An exposed aspartate sits on a helix of acylphosphatase from Staphylococcaceae, offering a negative charge beside the edge of a β-sheet. That helix and strand are the target site for the nanobody followed here. All effects on binding are estimated from computed structures, and none has been tested experimentally.

Target sequence: MEAKLITLTGKVQGVGFRYHTKAIADQYGIKGYAKNLTEDVEVFAQGDEPSLAQFTDAVVSGPAPLSRVADYSVESVEPDDDYTNFKTL

Starting nanobody: EVQLVESGGGVVQPGGSLRLSCAASGFTVSSAALYWYRQAAGIERELIASIKSDGFTNFVKSVKGRFTISRDNSENTMYLQMNSLRAEDTGLYYCATNLSPGIITRADRHWGQGTLVTVSS

This is the structural model for those sequences.
Amino acid sequence: MEAKLITLTGKVQGVGFRYHTKAIADQYGIKGYAKNLTEDVEVFAQGDEPSLAQFTDAVVSGPAPLSRVADYSVESVEPDDDYTNFKTL
Amino acid sequence: EVQLVESGGGVVQPGGSLRLSCAASGFTVSSAALYWYRQAAGIERELIASIKSDGFTNFVKSVKGRFTISRDNSENTMYLQMNSLRAEDTGLYYCATNLSPGIITRADRHWGQGTLVTVSS
């Protein structure tokens, strides 16, 4: 079980970003959240290493057709057992 | 058959520059999304830069402003220009592409063999 905190900037709000991110998370069994910040999106994601790597690549590449991720950061963080699914916040 | 061959790696001092090349065959670079990954010793590969078929680029924050990505359609080649190199940029650099429609995943990508970049004094 590994966890990552991902921050994404660009055209990431109002374009279905969180909805499509949740769809990908559910496909890979990723738990956590996608949350709108002031202008950015924050994604907390946890799962097994192979699934988390694939999820991360998909998210930073722009998960929604109209999204455009200009830049991003990925940080390894501690898992949080309180998440049992993936939420949009 | 899709093939990607990285080149241009080497040893460089901090603050220096390198340009990596990713020569493609079996597809046209302008019609695909292309990716650069970096793998430091002891950690998994990380996606650091991409260019979509429409020319839109994105970067991990640690390289934004220092690295640029471009394509040359006449050479069917993608480039990564790396400036202001730091010791933490040391690693094996891979290019990749995904020709399948739909959600892009690491498992669906075609990979090169990598080119080594060492930043040391």

Residues are numbered sequentially along each chain, without an antibody numbering scheme. In the starting model the aspartate, target D57, meets Y37 from the binder's framework and R106 and R109 from its CDR3 loop. The binder's CDR2 and nearby framework lie along the target strand from R68 to S73. Each candidate makes one change to the incumbent, the best design so far.

## Candidate 1: F56N

What does F56N, in CDR2, do to the binder's predicted affinity?

Result: It lowers it, and the starting design remains the incumbent. Binder F56 rests against target R68, V69 and A70, whereas the asparagine variant cannot be placed reliably on the target. A small polar amide is probably a poor substitute for a broad ring covering this stretch of strand.

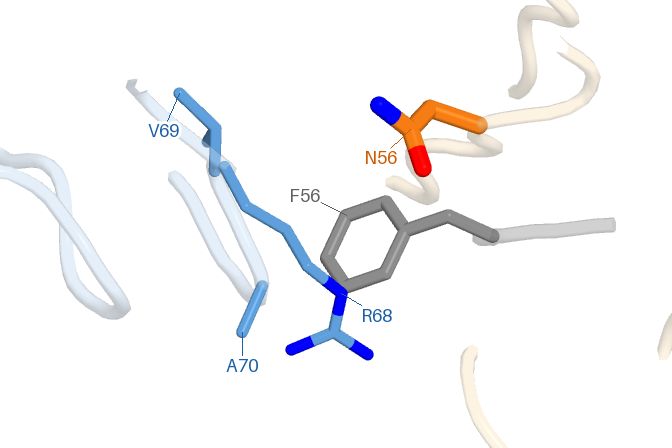
F56N with target R68, V69 and A70, showing the old side chain in gray, the new one in orange and target residues in blue. The close-ups each come from a single predicted structure, whose polar contacts are dashed; the description keeps to bonds found in a majority of the models.

## Candidate 2: I104P

Is the binder expected to hold on more tightly with I104P in CDR3?

Result: Seemingly yes, and this candidate becomes the incumbent. Binder I104 only grazes target A58, and the proline has no consistent target contact, so contacts do not explain the gain. Proline restricts the backbone and may steady the loop in a useful shape.

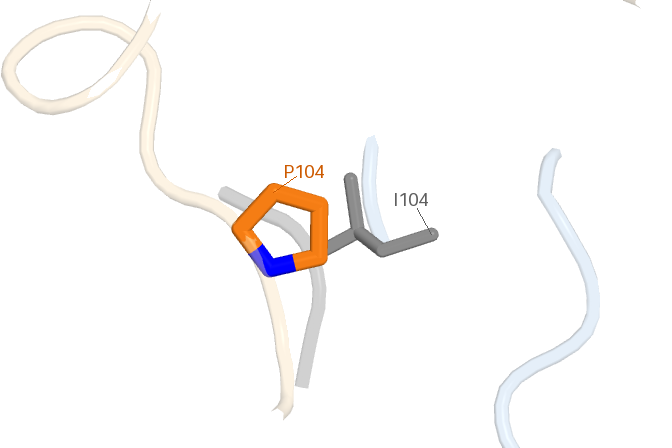
I104P, with no target residue near enough to draw.

## Candidate 3: R106Y

Would the modelled binder bind better or worse after R106Y in CDR3?

Result: Much worse, apparently, so R106 stays. In the incumbent it forms a salt bridge with target D57 and lies against target Q54, with a backbone hydrogen bond there too. The variant has no dependable bound arrangement, plausibly because neutral tyrosine cannot replace the charge pairing.

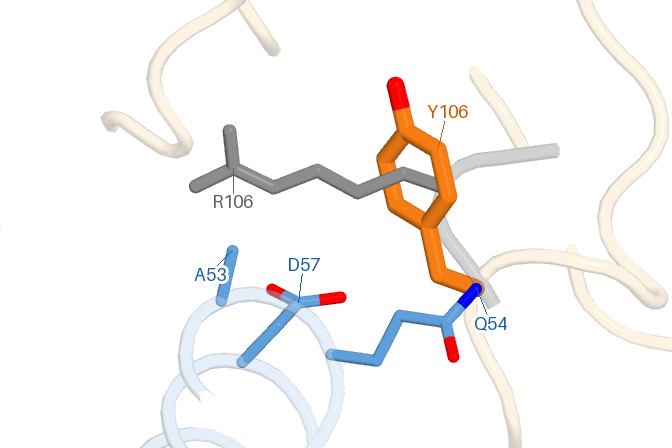
R106Y beside target A53, Q54 and D57.

## Candidate 4: K52T

Does predicted binding survive the CDR2 change K52T intact?

Result: No, it weakens sharply, and the change is dropped. Binder K52 donates a hydrogen bond to the backbone of target S61. With threonine the binder's placement is uncertain, and the likely problem is a side chain too short to span that gap.

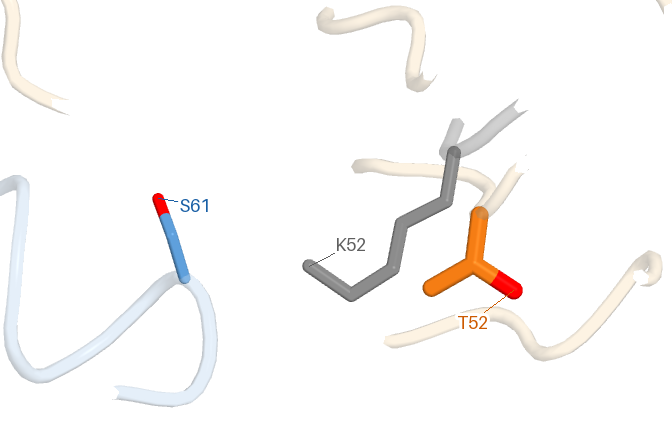
K52T beside target S61.

## Candidate 5: D108N

What does D108N, in CDR3, do to the computed affinity?

Result: It lowers it greatly, and the incumbent stands. Binder D108 has no persistent contact with the target, yet the variant yields no convincing complex, a loss the interface does not account for. Asparagine keeps the size and removes the charge, so that charge may help organize the binder's own arginine-containing loop.

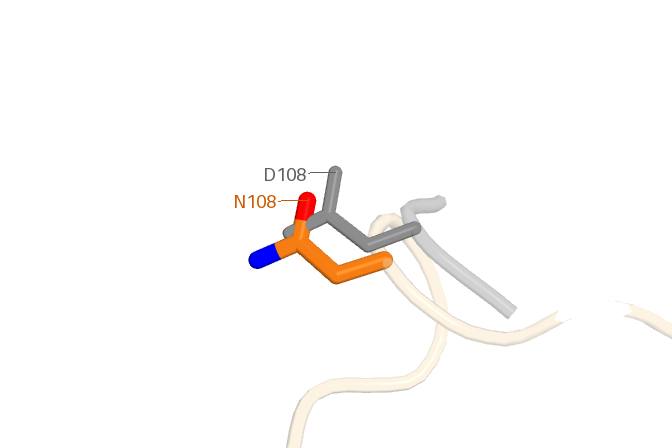
D108N, with no target residue in drawing range.

## Candidate 6: D54T

Is the D54T variant predicted to grip the target more tightly?

Result: Seemingly not; its grip loosens greatly, and D54 stays. This CDR2 aspartate forms a salt bridge with target R68. Threonine can hydrogen-bond but offers the arginine no opposite charge, which may be why the variant finds no clear position on the target.

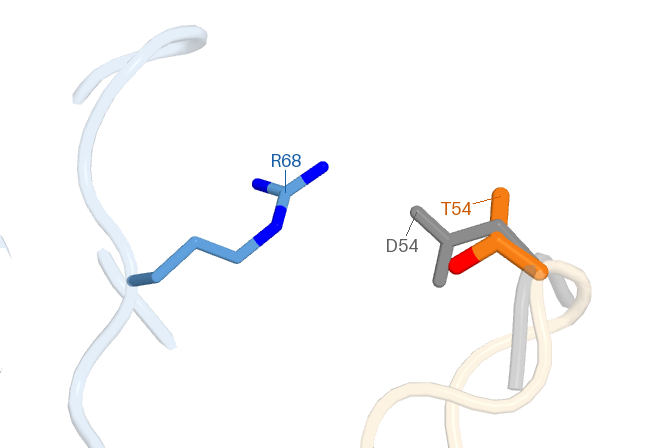
D54T beside target R68, with the variant laid onto the earlier design's pose.

## Candidate 7: F59V

Should we expect better or worse binding after F59V in CDR2?

Result: Far worse in the model, so F59 is kept. Its backbone hydrogen-bonds to the backbone of target A70 and Y72, while the variant's binding geometry is unresolved. Valine has the same backbone groups, so those bonds alone are no explanation. The ring may brace this segment within the nanobody, aligning it with the target strand.

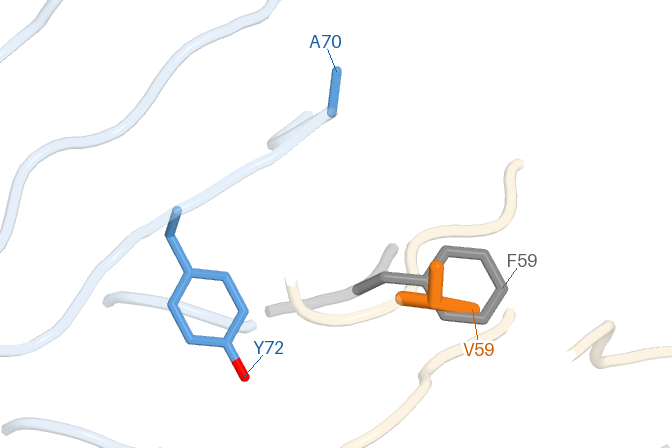
F59V beside target A70 and Y72.

## Candidate 8: D54G

Does modelled binding come through D54G intact?

Result: No, it weakens severely, and the incumbent is unchanged. Glycine removes the binder side chain that pairs with target R68, and no trustworthy complex emerges. Since glycine takes up so little room, crowding is unlikely to be the common cause of the losses here.

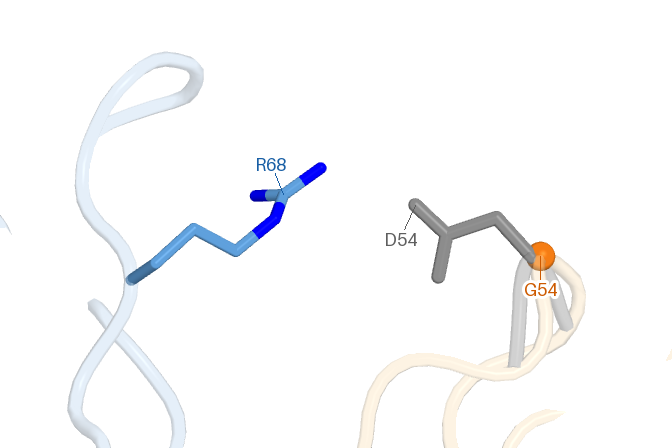
D54G and target R68, with the variant superimposed on the earlier design's pose.

## Candidate 9: P104G

What does P104G do to the expected affinity?

Result: It cuts it steeply, so the proline carries forward. Binder P104 has no regular target partner in the incumbent, and the glycine variant cannot be positioned with confidence. Proline now outranks both isoleucine and highly flexible glycine, consistent with a loop that benefits from stiffness.

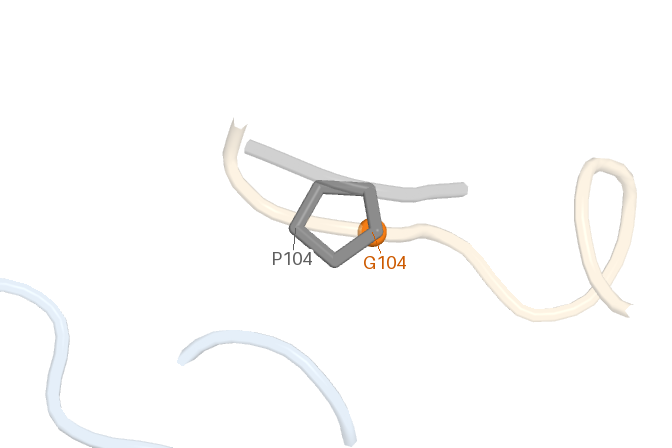
P104G, with no target residue close enough to show.

## Candidate 10: D54N

Does the D54N variant hold on more tightly in the model?

Result: Seemingly not; its predicted hold is far looser, and D54 remains. The salt bridge to target R68 gives way to an ill-defined complex. Asparagine nearly matches aspartate in shape, making this good evidence that the negative charge is what matters.

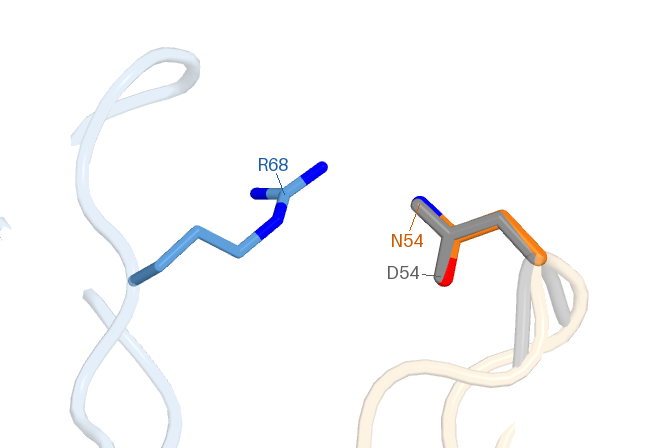
D54N near target R68, with the variant overlaid on the earlier design's pose.

## Candidate 11: D54Y

Would predicted binding be better or worse after D54Y?

Result: Much worse, apparently, and the change is set aside. An aromatic ring can in principle stack against an arginine, but no reliable arrangement replaces the salt bridge to target R68. Neutral residues of very different sizes all fall short here, again pointing to charge.

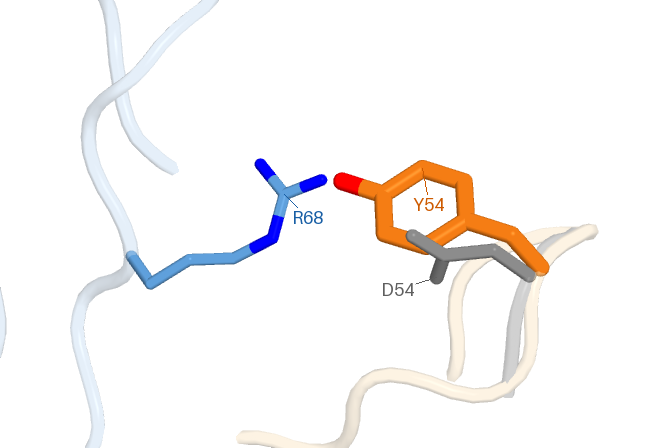
D54Y near target R68, with the variant placed on the earlier design's pose.

## Candidate 12: R109L

Does computed binding survive R109L, in CDR3, intact?

Result: Yes, and it improves greatly, making this the incumbent. Binder R109 forms a salt bridge with target D57, while leucine makes no lasting target contact. Elsewhere in the loop, binder I103 gains packing against target A58 and P63.

With binder R106 already paired to that aspartate, another arginine may add little while crowding positive charges together. Leucine may let the loop settle more comfortably, so a visible salt bridge is not always worth keeping.

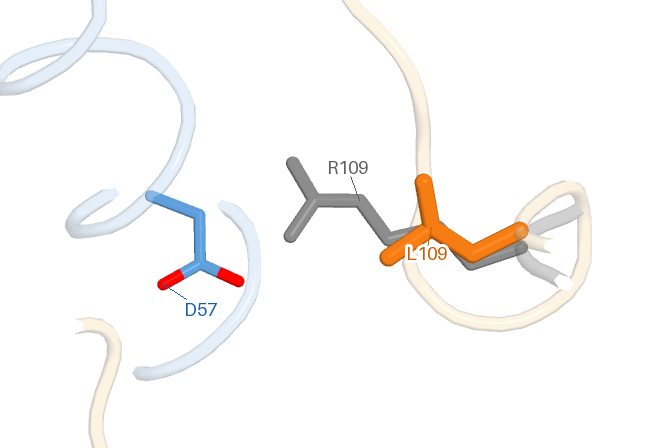
R109L beside target D57.

## Candidate 13: N58W

What does the CDR2 change N58W do to modelled affinity?

Result: It lowers it drastically, so N58 stays. This asparagine hydrogen-bonds to the backbone of target V60 and V69 and nestles against target A70. The tryptophan variant has no well-defined fit, probably because its bulky ring neither suits the space nor reproduces an amide's ability to both donate and accept hydrogen bonds.

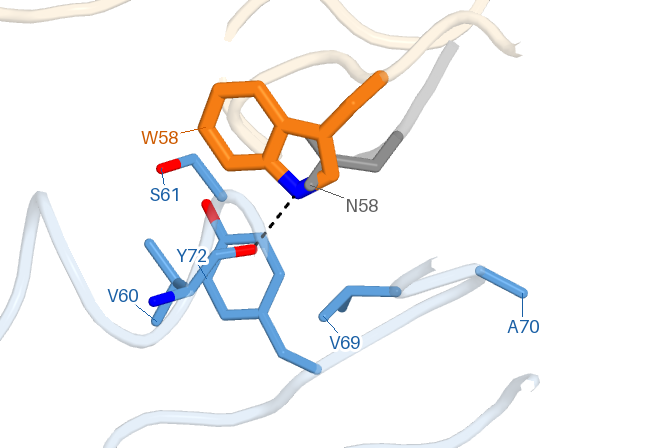
N58W among target V60, S61, V69, A70 and Y72.

## Candidate 14: G102E

Is a tighter grip predicted with G102E in CDR3?

Result: Seemingly yes, and the candidate takes over as incumbent. Neither glycine nor glutamate touches the target consistently. However, binder P104 gains a backbone hydrogen bond to target Q54 and packing against target D57, while binder R106 loses its packing against Q54. The benefit looks indirect, perhaps a shift in how the loop meets the helix.

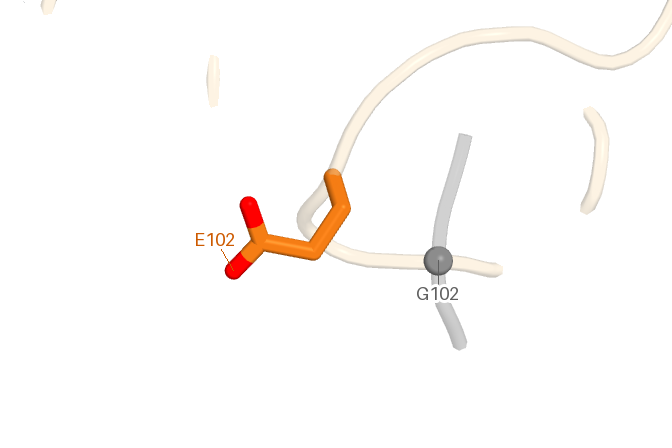
G102E, with the old binder laid onto the new pose and no target residue near enough to draw.

## Candidate 15: K52Q

Is the nanobody expected to bind better or worse after K52Q?

Result: Far worse, apparently, and K52 is retained. Lysine's hydrogen bond to the backbone of target S61 is replaced by a glancing contact with target R68. Binder P104 also loses its contacts with target Q54 and D57. Since both threonine and the longer glutamine fare poorly, the position may need lysine's full reach, its charge or both.

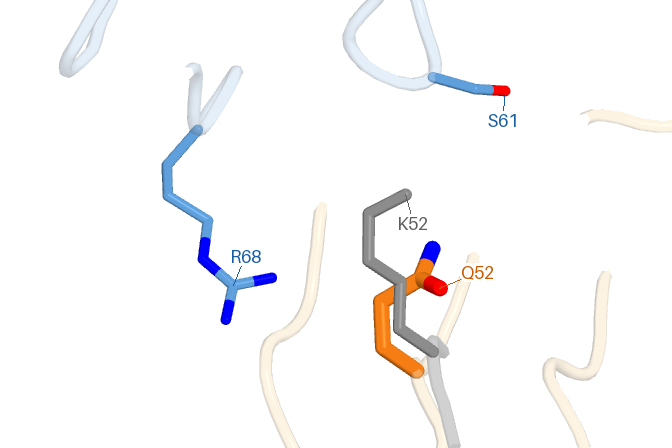
K52Q with target S61 and R68.

## Candidate 16: R106V

Does predicted binding stay intact after R106V?

Result: No, it weakens greatly, and the incumbent holds. Valine merely brushes target Q54, giving up arginine's backbone hydrogen bond there and its salt bridge with target D57. Binder P104 loses its hydrogen bond to Q54 too, suggesting that the arginine anchors the neighboring loop.

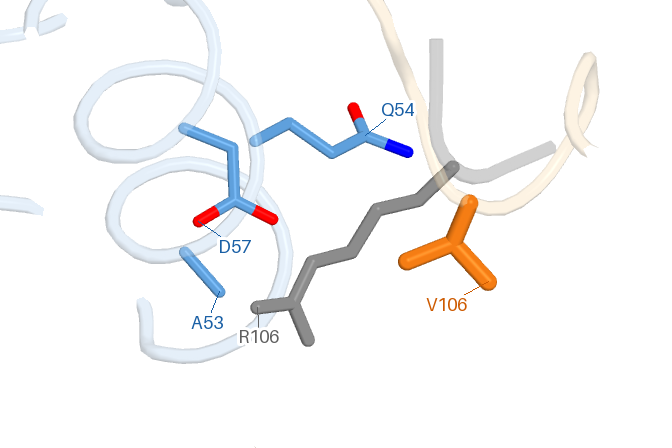
R106V with target A53, Q54 and D57.

## Candidate 17: R106Y

What does R106Y do to predicted affinity now that the binder also carries R109L and G102E?

Result: It lowers it sharply again, and R106 stays. Tyrosine leans against target Q54 but lacks the backbone hydrogen bond to it and the salt bridge to target D57. Binder P104 loses its contacts with both residues. Packing apparently cannot stand in for the charge.

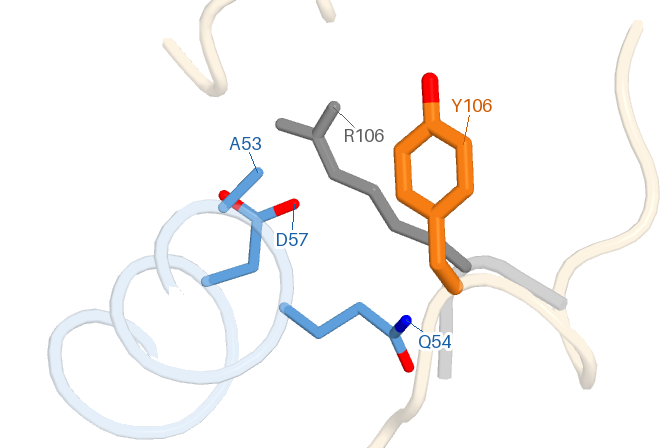
R106Y alongside target A53, Q54 and D57.

## What this target wants

The best design overall is candidate 14, which carries G102E, I104P and R109L. It ranks far above the start, and its interface is predicted with confidence.

Final sequence: EVQLVESGGGVVQPGGSLRLSCAASGFTVSSAALYWYRQAAGIERELIASIKSDGFTNFVKSVKGRFTISRDNSENTMYLQMNSLRAEDTGLYYCATNLSPEIPTRADLHWGQGTLVTVSS

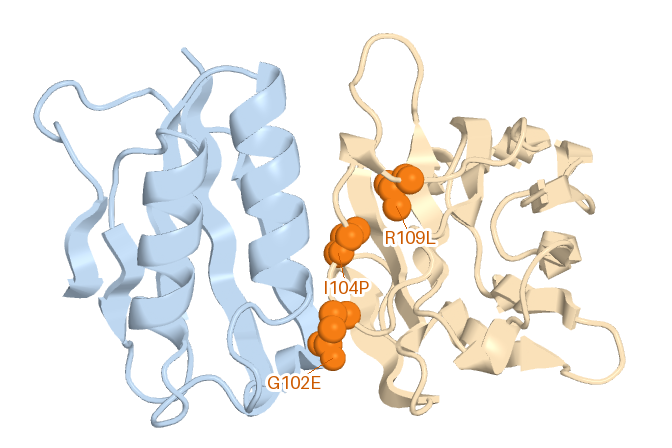
The whole final complex, with the target in pale blue, the binder in pale orange and the side chains changed by G102E, I104P and R109L as orange spheres.

On the CDR2 side, the predictions favor a negative charge at binder 54 for target R68, a lysine at 52 to reach the backbone of target S61, and a compact amide at 58 for the backbone of target V60 and V69. They also favor phenylalanine at binder 56 to cover the strand and at 59, where the backbones pair. Framework contacts, including binder Y37 with target D57, binder K61 with target Y72 and binder K64 with target D71, persist, though no candidate tests them.

At the helix, the models favor arginine at binder 106 facing target D57, with binder I103 packed nearby. They prefer proline at binder 104, glutamate over glycine at 102 and leucine over arginine at 109, probably for their effects on loop shape.

The predictions argue against neutralizing binder K52, D54, R106 or D108, putting a bulky ring at 58, shrinking the rings at 56 and 59, or loosening 104 with glycine. What they favor is matched charges and snug backbone bonding, with a CDR3 shaped to sit against the helix.